Minibinder changes against a Paenibacillus S-Ena type endospore appendage

Target sequence: MANEKNCCGPTNVVTVADLCENKKVVKEFVRCVPIRQACDNTTRTVFQSLSTVNPDAIVIFTNTSDCTVTLSVRGTTTQGYTIVNGGSAVTSVTGLNQIAVTCTDGATPTPDMFCTGTLELDLTVGLRF

Starting binder: GKLMTKKEIKKEYKKLKKEAKKKYPNVEDLNSDDFISDKQLDKAFKNIGVKDEDEVDENLLAELFEALSEGINVVIYLYMAEKLANLIKKKKQ

Folding the sequences together gives this model.
Amino acid sequence: MANEKNCCGPTNVVTVADLCENKKVVKEFVRCVPIRQACDNTTRTVFQSLSTVNPDAIVIFTNTSDCTVTLSVRGTTTQGYTIVNGGSAVTSVTGLNQIAVTCTDGATPTPDMFCTGTLELDLTVGLRF
Amino acid sequence: GKLMTKKEIKKEYKKLKKEAKKKYPNVEDLNSDDFISDKQLDKAFKNIGVKDEDEVDENLLAELFEALSEGINVVIYLYMAEKLANLIKKKKQ
Repeated sequence: MANEKNCCGPTNVVTVADLCENKKVVKEFVRCVPIRQACDNTTRTVFQSLSTVNPDAIVIFTNTSDCTVTLSVRGTTTQGYTIVNGGSAVTSVTGLNQIAVTCTDGATPTPDMFCTGTLELDLTVGLRF
Repeated sequence: GKLMTKKEIKKEYKKLKKEAKKKYPNVEDLNSDDFISDKQLDKAFKNIGVKDEDEVDENLLAELFEALSEGINVVIYLYMAEKLANLIKKKKQ
């Protein structure tokens, strides 16, 4: 075995207690994504996992508009935030699957008004090969 | 079975990129240029010492994905890694 992180050889021999480690790649991704959508109470998915392995994340949303933002962060648990004008939400999530943004100008949708903000993601992924 | 070559990995990557765009057409909204260009992929292969005729096993695939992360959408990164790893395992049978 080249290192302690190498995986085992033949199946019957590998039932010995000294187990090989799986090949693992750990990566950090940092993204800053501008958000702009109508304040019409329409929900838009801005992050959607396409795989069975999902990142852990620190999620930061800053609302730079007059609209009210509802932020949905779905992972192992689902978290929701209401973010008023000039506000921010900061949260951590394991197994991030989806982030969705809904914007409203209060109680009434206004399709000509736009919410703006930034979505900042600090993502950690682990891959086994 | 035979292992996949660098050229076969590049071909499958292009196919998987098209499939990812169908499944998640708003991927670009999360990042302005989230897909690995052919140049970035070639650079990553060069950095890990893989030539055109070389076969790529799980260890080299891991090295490739270690080398690739810059400027890539994490969703595409994970999708490609998962699909390519499965194809390599299938071909080794």

The site spanned strands and loops of this appendage protein, including its hydrophobic Phe29, Phe47, Leu50, Leu123, Leu127 and Phe129. The 93-residue binder met it with helices 3 and 4 and several loops. All structures and shifts in binding were computed, not measured. Each candidate was compared with the reference, the best design up to that point.

The first candidate changed glutamate 58 to methionine and asparagine 59 to tryptophan. In helix 3, Glu58 had rested against target Phe129, while Asn59 grazed target Lys23. The modelled interaction got stronger, and this became the reference. Met58 kept the same partner, Trp59 lay against target Lys23, and binder Glu66 gained a salt bridge to that lysine. Added nonpolar contact may have helped, though neither change was tested alone.

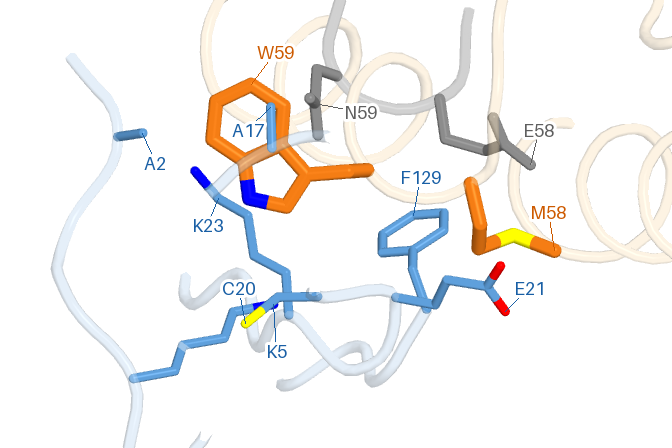
Glutamate 58 to methionine and asparagine 59 to tryptophan near target Lys23 and Phe129, with old side chains gray, new ones orange and target residues blue. Dashes in these pictures mark polar contacts in a single prediction; the text follows the consensus of the predictions, so the two can differ.

Leucine 68 to phenylalanine altered a loop residue whose backbone hydrogen-bonded to target Lys27. Predicted affinity was essentially unchanged, and the reference stayed. The bond persisted, as expected of a contact made by the main chain.

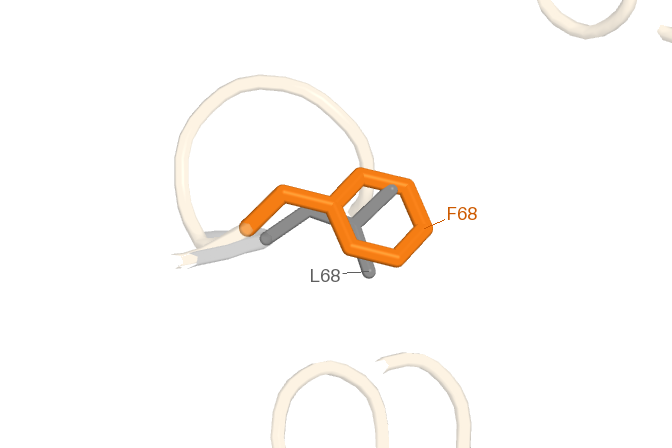
Leucine 68 to phenylalanine, with no target residue near enough to draw.

Leucine 30 to phenylalanine came with tyrosine 77 to valine. The loop leucine had touched target Leu50, and the helix 4 tyrosine covered target Lys27, Phe29 and Leu127. Predicted affinity was much lower, with no reliable binding arrangement. Losing the broad aromatic ring was a plausible cause, but Phe30 could also have contributed.

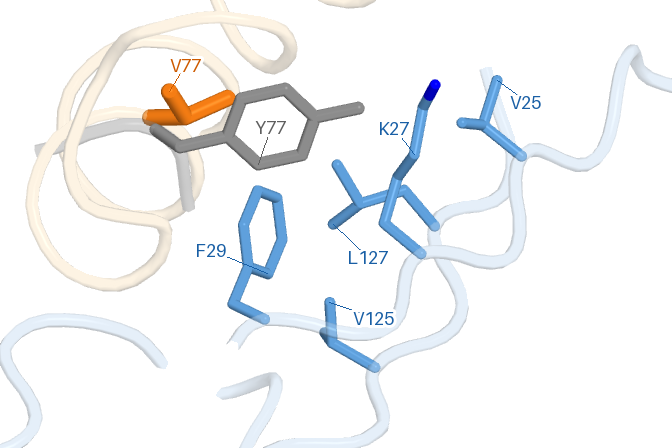
Tyrosine 77 to valine beside target Lys27, Phe29 and Leu127.

Tyrosine 24 to leucine replaced a loop residue then touching only target Leu50. The modelled interaction held about steady, and the reference was retained. Leucine preserved the contact, apparently supplying enough nonpolar surface, and binder Lys23 also reached target Leu50.

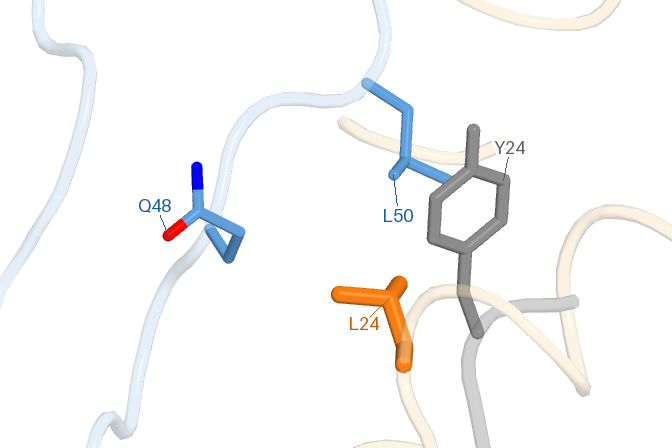
Tyrosine 24 to leucine near target Gln48 and Leu50.

Alanine 62 to glycine removed a helix 3 methyl group lying against target Lys23 and Phe129. This was expected to help and was carried forward. Gly62 only brushed the target, but binder Trp59 reached target Asn22 and binder Asn26 hydrogen-bonded to the backbone of target Thr45. Other contacts disappeared, so the benefit may have come from the binder settling differently.

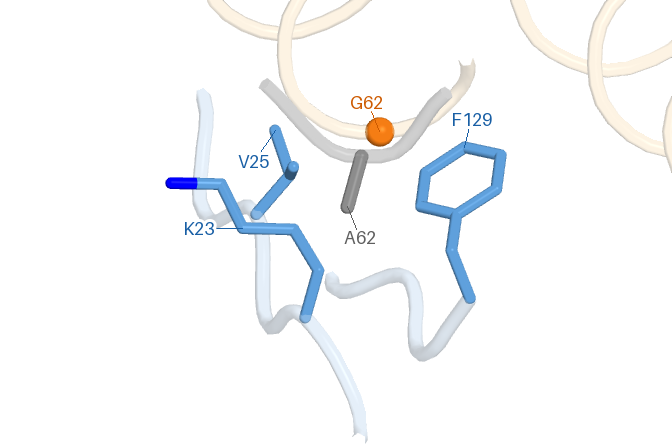
Alanine 62 to glycine near target Lys23, Val25 and Phe129.

Valine 74 to phenylalanine enlarged a helix 4 residue nestled among target Phe29, Phe47 and Leu123. The modelled interaction got far weaker. The ring added target Pro55 to those partners, but binder Val75 lost target Gln48 and Ser49, suggesting that the bulk displaced its neighbor.

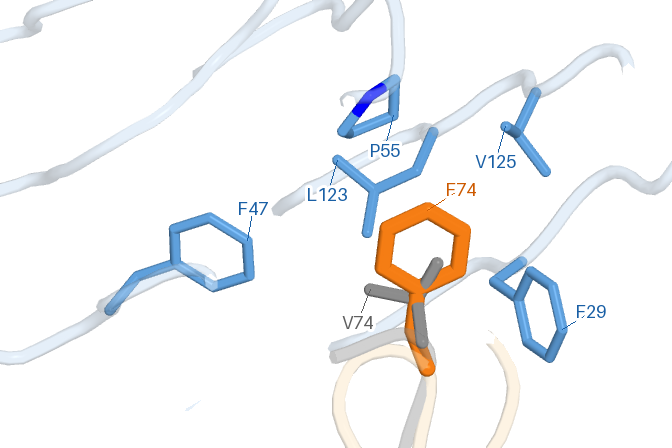
Valine 74 to phenylalanine among target Phe29, Phe47, Pro55 and Leu123.

The next candidate combined glutamate 28 to lysine, asparagine 73 to histidine and leucine 78 to valine. Glu28 had no lasting contact, Asn73 skimmed target Arg31, and Leu78 met target Val53, Val125 and Leu127. Predicted affinity was higher, making this the reference. His73 lay against target Arg31 and Phe47, Val78 gave up target Leu127, and Lys28 sat near the like charge of target Arg44. The histidine's added contact was a plausible source of the gain, though it was not isolated.

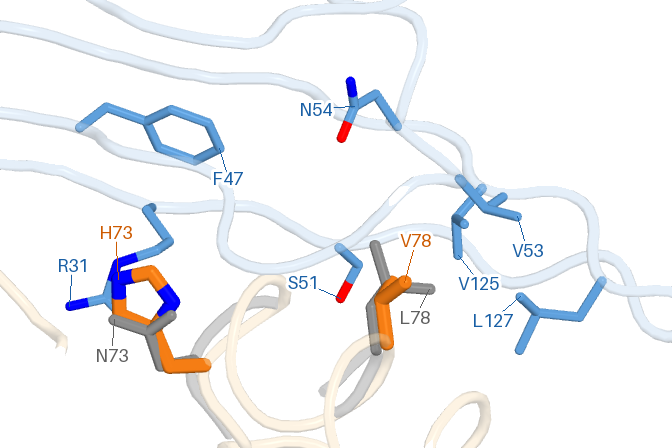
Leucine 78 to valine and asparagine 73 to histidine near target Arg31, Phe47, Val53 and Val125.

Methionine 58 to isoleucine, leucine 68 to tryptophan and valine 74 to leucine were made together. The old residues had respectively touched target Phe129, bonded to target Lys27, and sat among target Phe29, Phe47, Pro55 and Leu123. The set was expected to hurt badly. Ile58 kept its contact, but the binder shifted, Trp68 lost its bond, and Leu74 traded target Phe47 and Pro55 for Arg31. Crowding at position 74 may again have played a part.

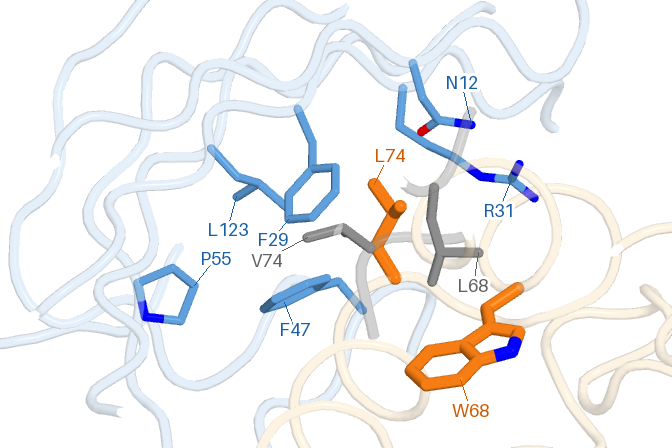
Valine 74 to leucine and leucine 68 to tryptophan, with target Phe29, Arg31, Phe47 and Leu123.

Histidine 73 to tyrosine accompanied tyrosine 79 to arginine. His73 had contacted target Arg31 and Phe47, while Tyr79 touched target Leu50 and bonded through its backbone to target Ser51. Predicted affinity fell sharply, and the binder could not be placed reliably. A larger ring at 73 or a charge beside target Leu50 could have been responsible.

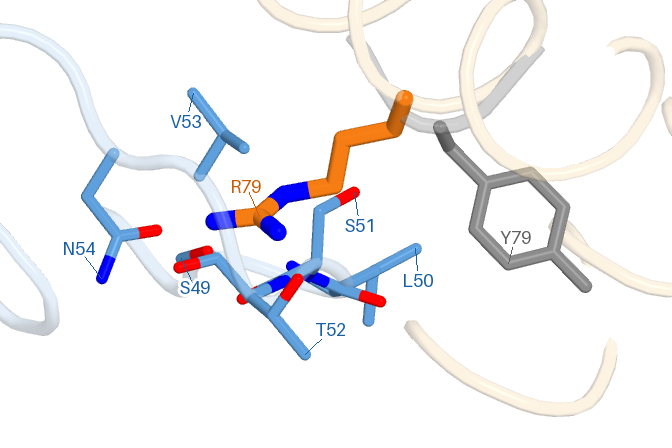
Tyrosine 79 to arginine, overlaid on the reference pose, near target Leu50 and Ser51.

Histidine 73 to glutamate put an acid where the ring had met target Arg31 and Phe47. The modelled interaction became much weaker. Despite its opposite charge, Glu73 made only glancing contact with the arginine and none with the phenylalanine, and binder Pro25 and Asn26 lost their hold. A compact ring seemed to suit this spot better than a negative charge.

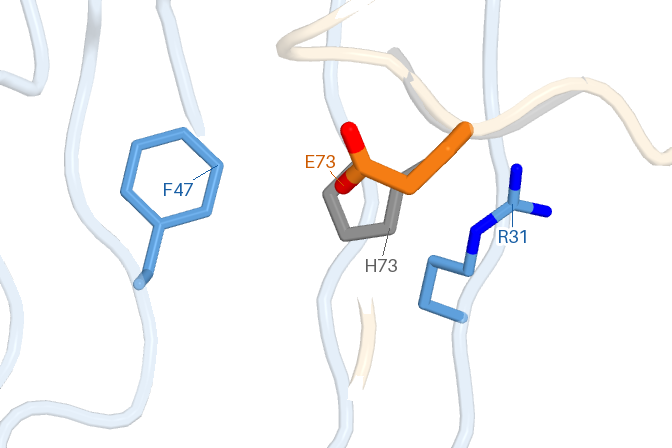
Histidine 73 to glutamate beside target Arg31 and Phe47.

Tyrosine 24 to phenylalanine removed the hydroxyl from a residue that now touched target Gln48 and Leu50 and hydrogen-bonded to the Gln48 backbone. Predicted affinity was lower. Phe24 retained only target Leu50, and binder Pro25 and Asn26 came away, despite new contacts from binder Val27 and Asp29. The hydroxyl probably steadied this loop; leucine had been tolerated in an earlier reference that lacked the bond.

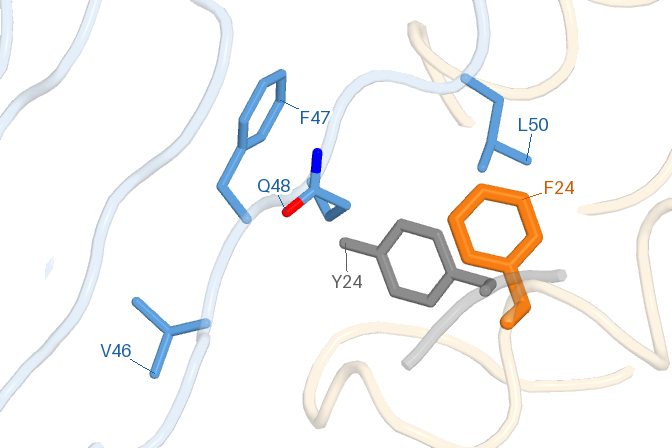
Tyrosine 24 to phenylalanine near target Gln48 and Leu50.

Methionine 58 to valine shortened a side chain resting on target Phe129. No clear difference in binding was predicted, so methionine stayed. Valine reached the same ring, as did binder Ala85, suggesting that a smaller hydrophobic group sufficed.

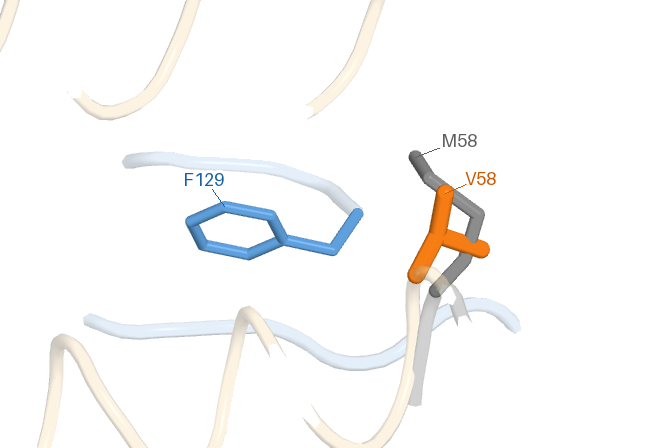
Methionine 58 to valine beside target Phe129.

Another candidate joined glutamate 66 to aspartate, valine 74 to asparagine and alanine 85 to glutamine. Glu66 had engaged target Lys23, Val25 and Lys27, Val74 occupied its hydrophobic pocket, and Ala85 grazed target Phe129. The modelled interaction was far weaker, and no dependable complex emerged. Burying a polar amide at 74 was a likely cost, as was shortening the salt-bridging acid.

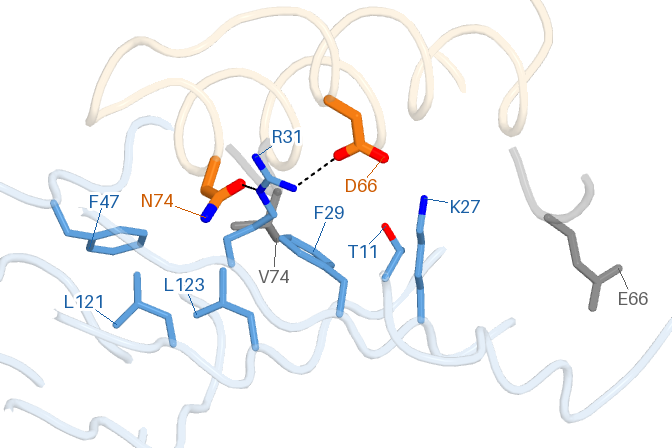
Valine 74 to asparagine and glutamate 66 to aspartate near target Lys27, Phe29, Phe47 and Leu123.

Aspartate 29 to isoleucine, alanine 81 to asparagine and glutamate 82 to glycine followed. Asp29 had formed a salt bridge with target Arg44, Ala81 touched target Phe129, and Glu82 hydrogen-bonded to the side chain and backbone of target Thr52. Predicted affinity dropped steeply, leaving the binder's position uncertain. Two polar anchors were removed at once, and glycine may also have loosened helix 4.

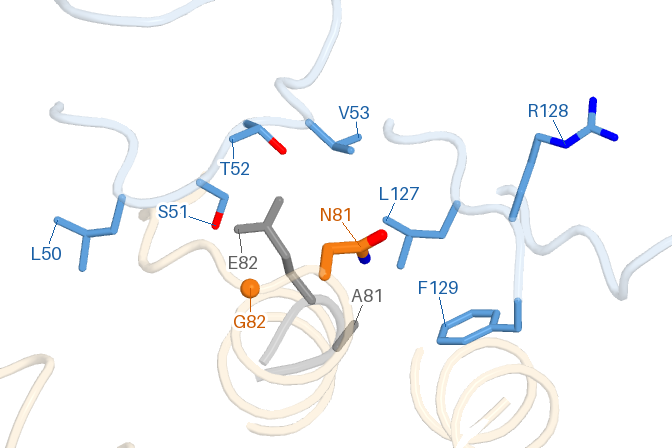
Glutamate 82 to glycine and alanine 81 to asparagine, overlaid on the reference pose, near target Thr52 and Phe129.

Asparagine 26 to glutamate came with glutamate 63 to aspartate and alanine 81 to leucine. The old residues had respectively bonded to the target's Thr45 backbone, paired with its Lys23 and touched its Phe129. A large loss of affinity was predicted. Asp63 kept the salt bridge and Leu81 added target Val25 and Leu127, but the binder moved, Glu26 lost its bond, and binder Asp29 left target Arg44. Bulk at 81 or the detached loop could have explained the loss.

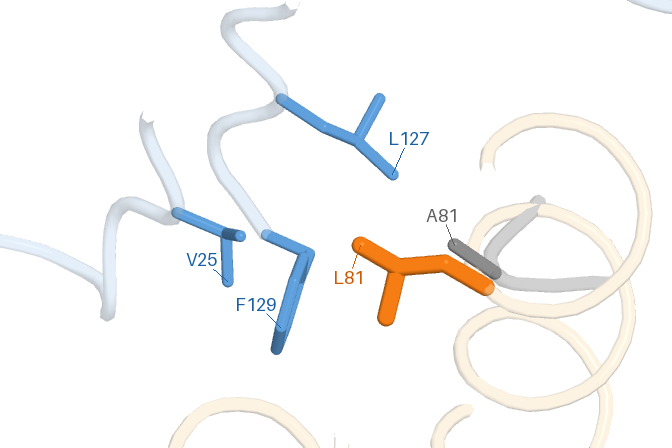
Alanine 81 to leucine near target Val25, Leu127 and Phe129.

Aspartate 34 to asparagine neutralized a loop residue salt-bridged to target Arg31. This was expected to hurt. Asn34 scarcely reached the arginine, which paired with binder Asp29 instead, while binder Tyr24 lost its hydrogen bond and Pro25 its contacts. The charge probably helped position these loops.

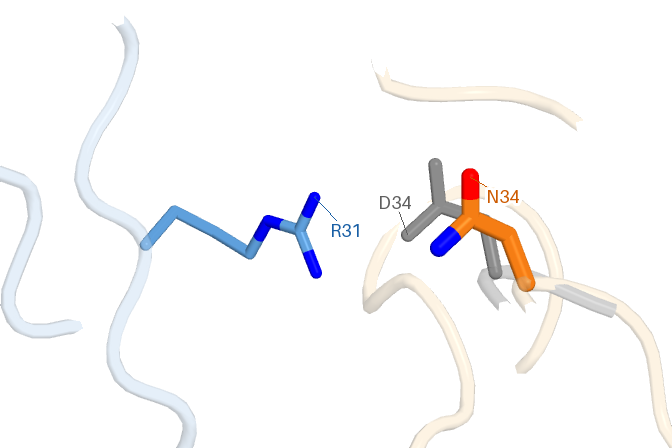
Aspartate 34 to asparagine beside target Arg31.

The best design carried Lys28, Met58, Trp59, Gly62, His73 and Val78. It had a confidently modelled interface and much higher predicted affinity than the start.

Final binder: GKLMTKKEIKKEYKKLKKEAKKKYPNVKDLNSDDFISDKQLDKAFKNIGVKDEDEVDMWLLGELFEALSEGIHVVIYVYMAEKLANLIKKKKQ

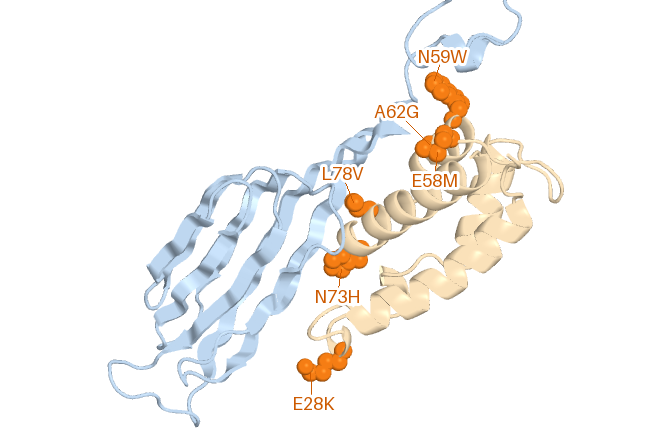
The final complex, with the target pale blue, the binder pale orange and side chains differing from the start as orange spheres.

Overall, the predictions favored a close hydrophobic fit along binder helix 4, with small Val74 among target Phe29, Phe47 and Leu123, and His73 just before it against target Arg31 and Phe47. Aromatic Tyr77 and Tyr79 and small Ala81 also lined the interface, though they were only replaced in combinations. In helix 3, the preferred design had methionine at 58 (valine did about as well), tryptophan at 59 and glycine at 62.

Around this core, the predictions favored the binder's Tyr24 hydroxyl at target Gln48 and its Asp34 charge at target Arg31. Binder Asp29, Glu63, Glu66 and Glu82 supplied further polar anchors, none tested singly. They argued against bulk at 74, probably polarity there too, glutamate at 73, and changes that detached the loop around binder residues 24 to 26.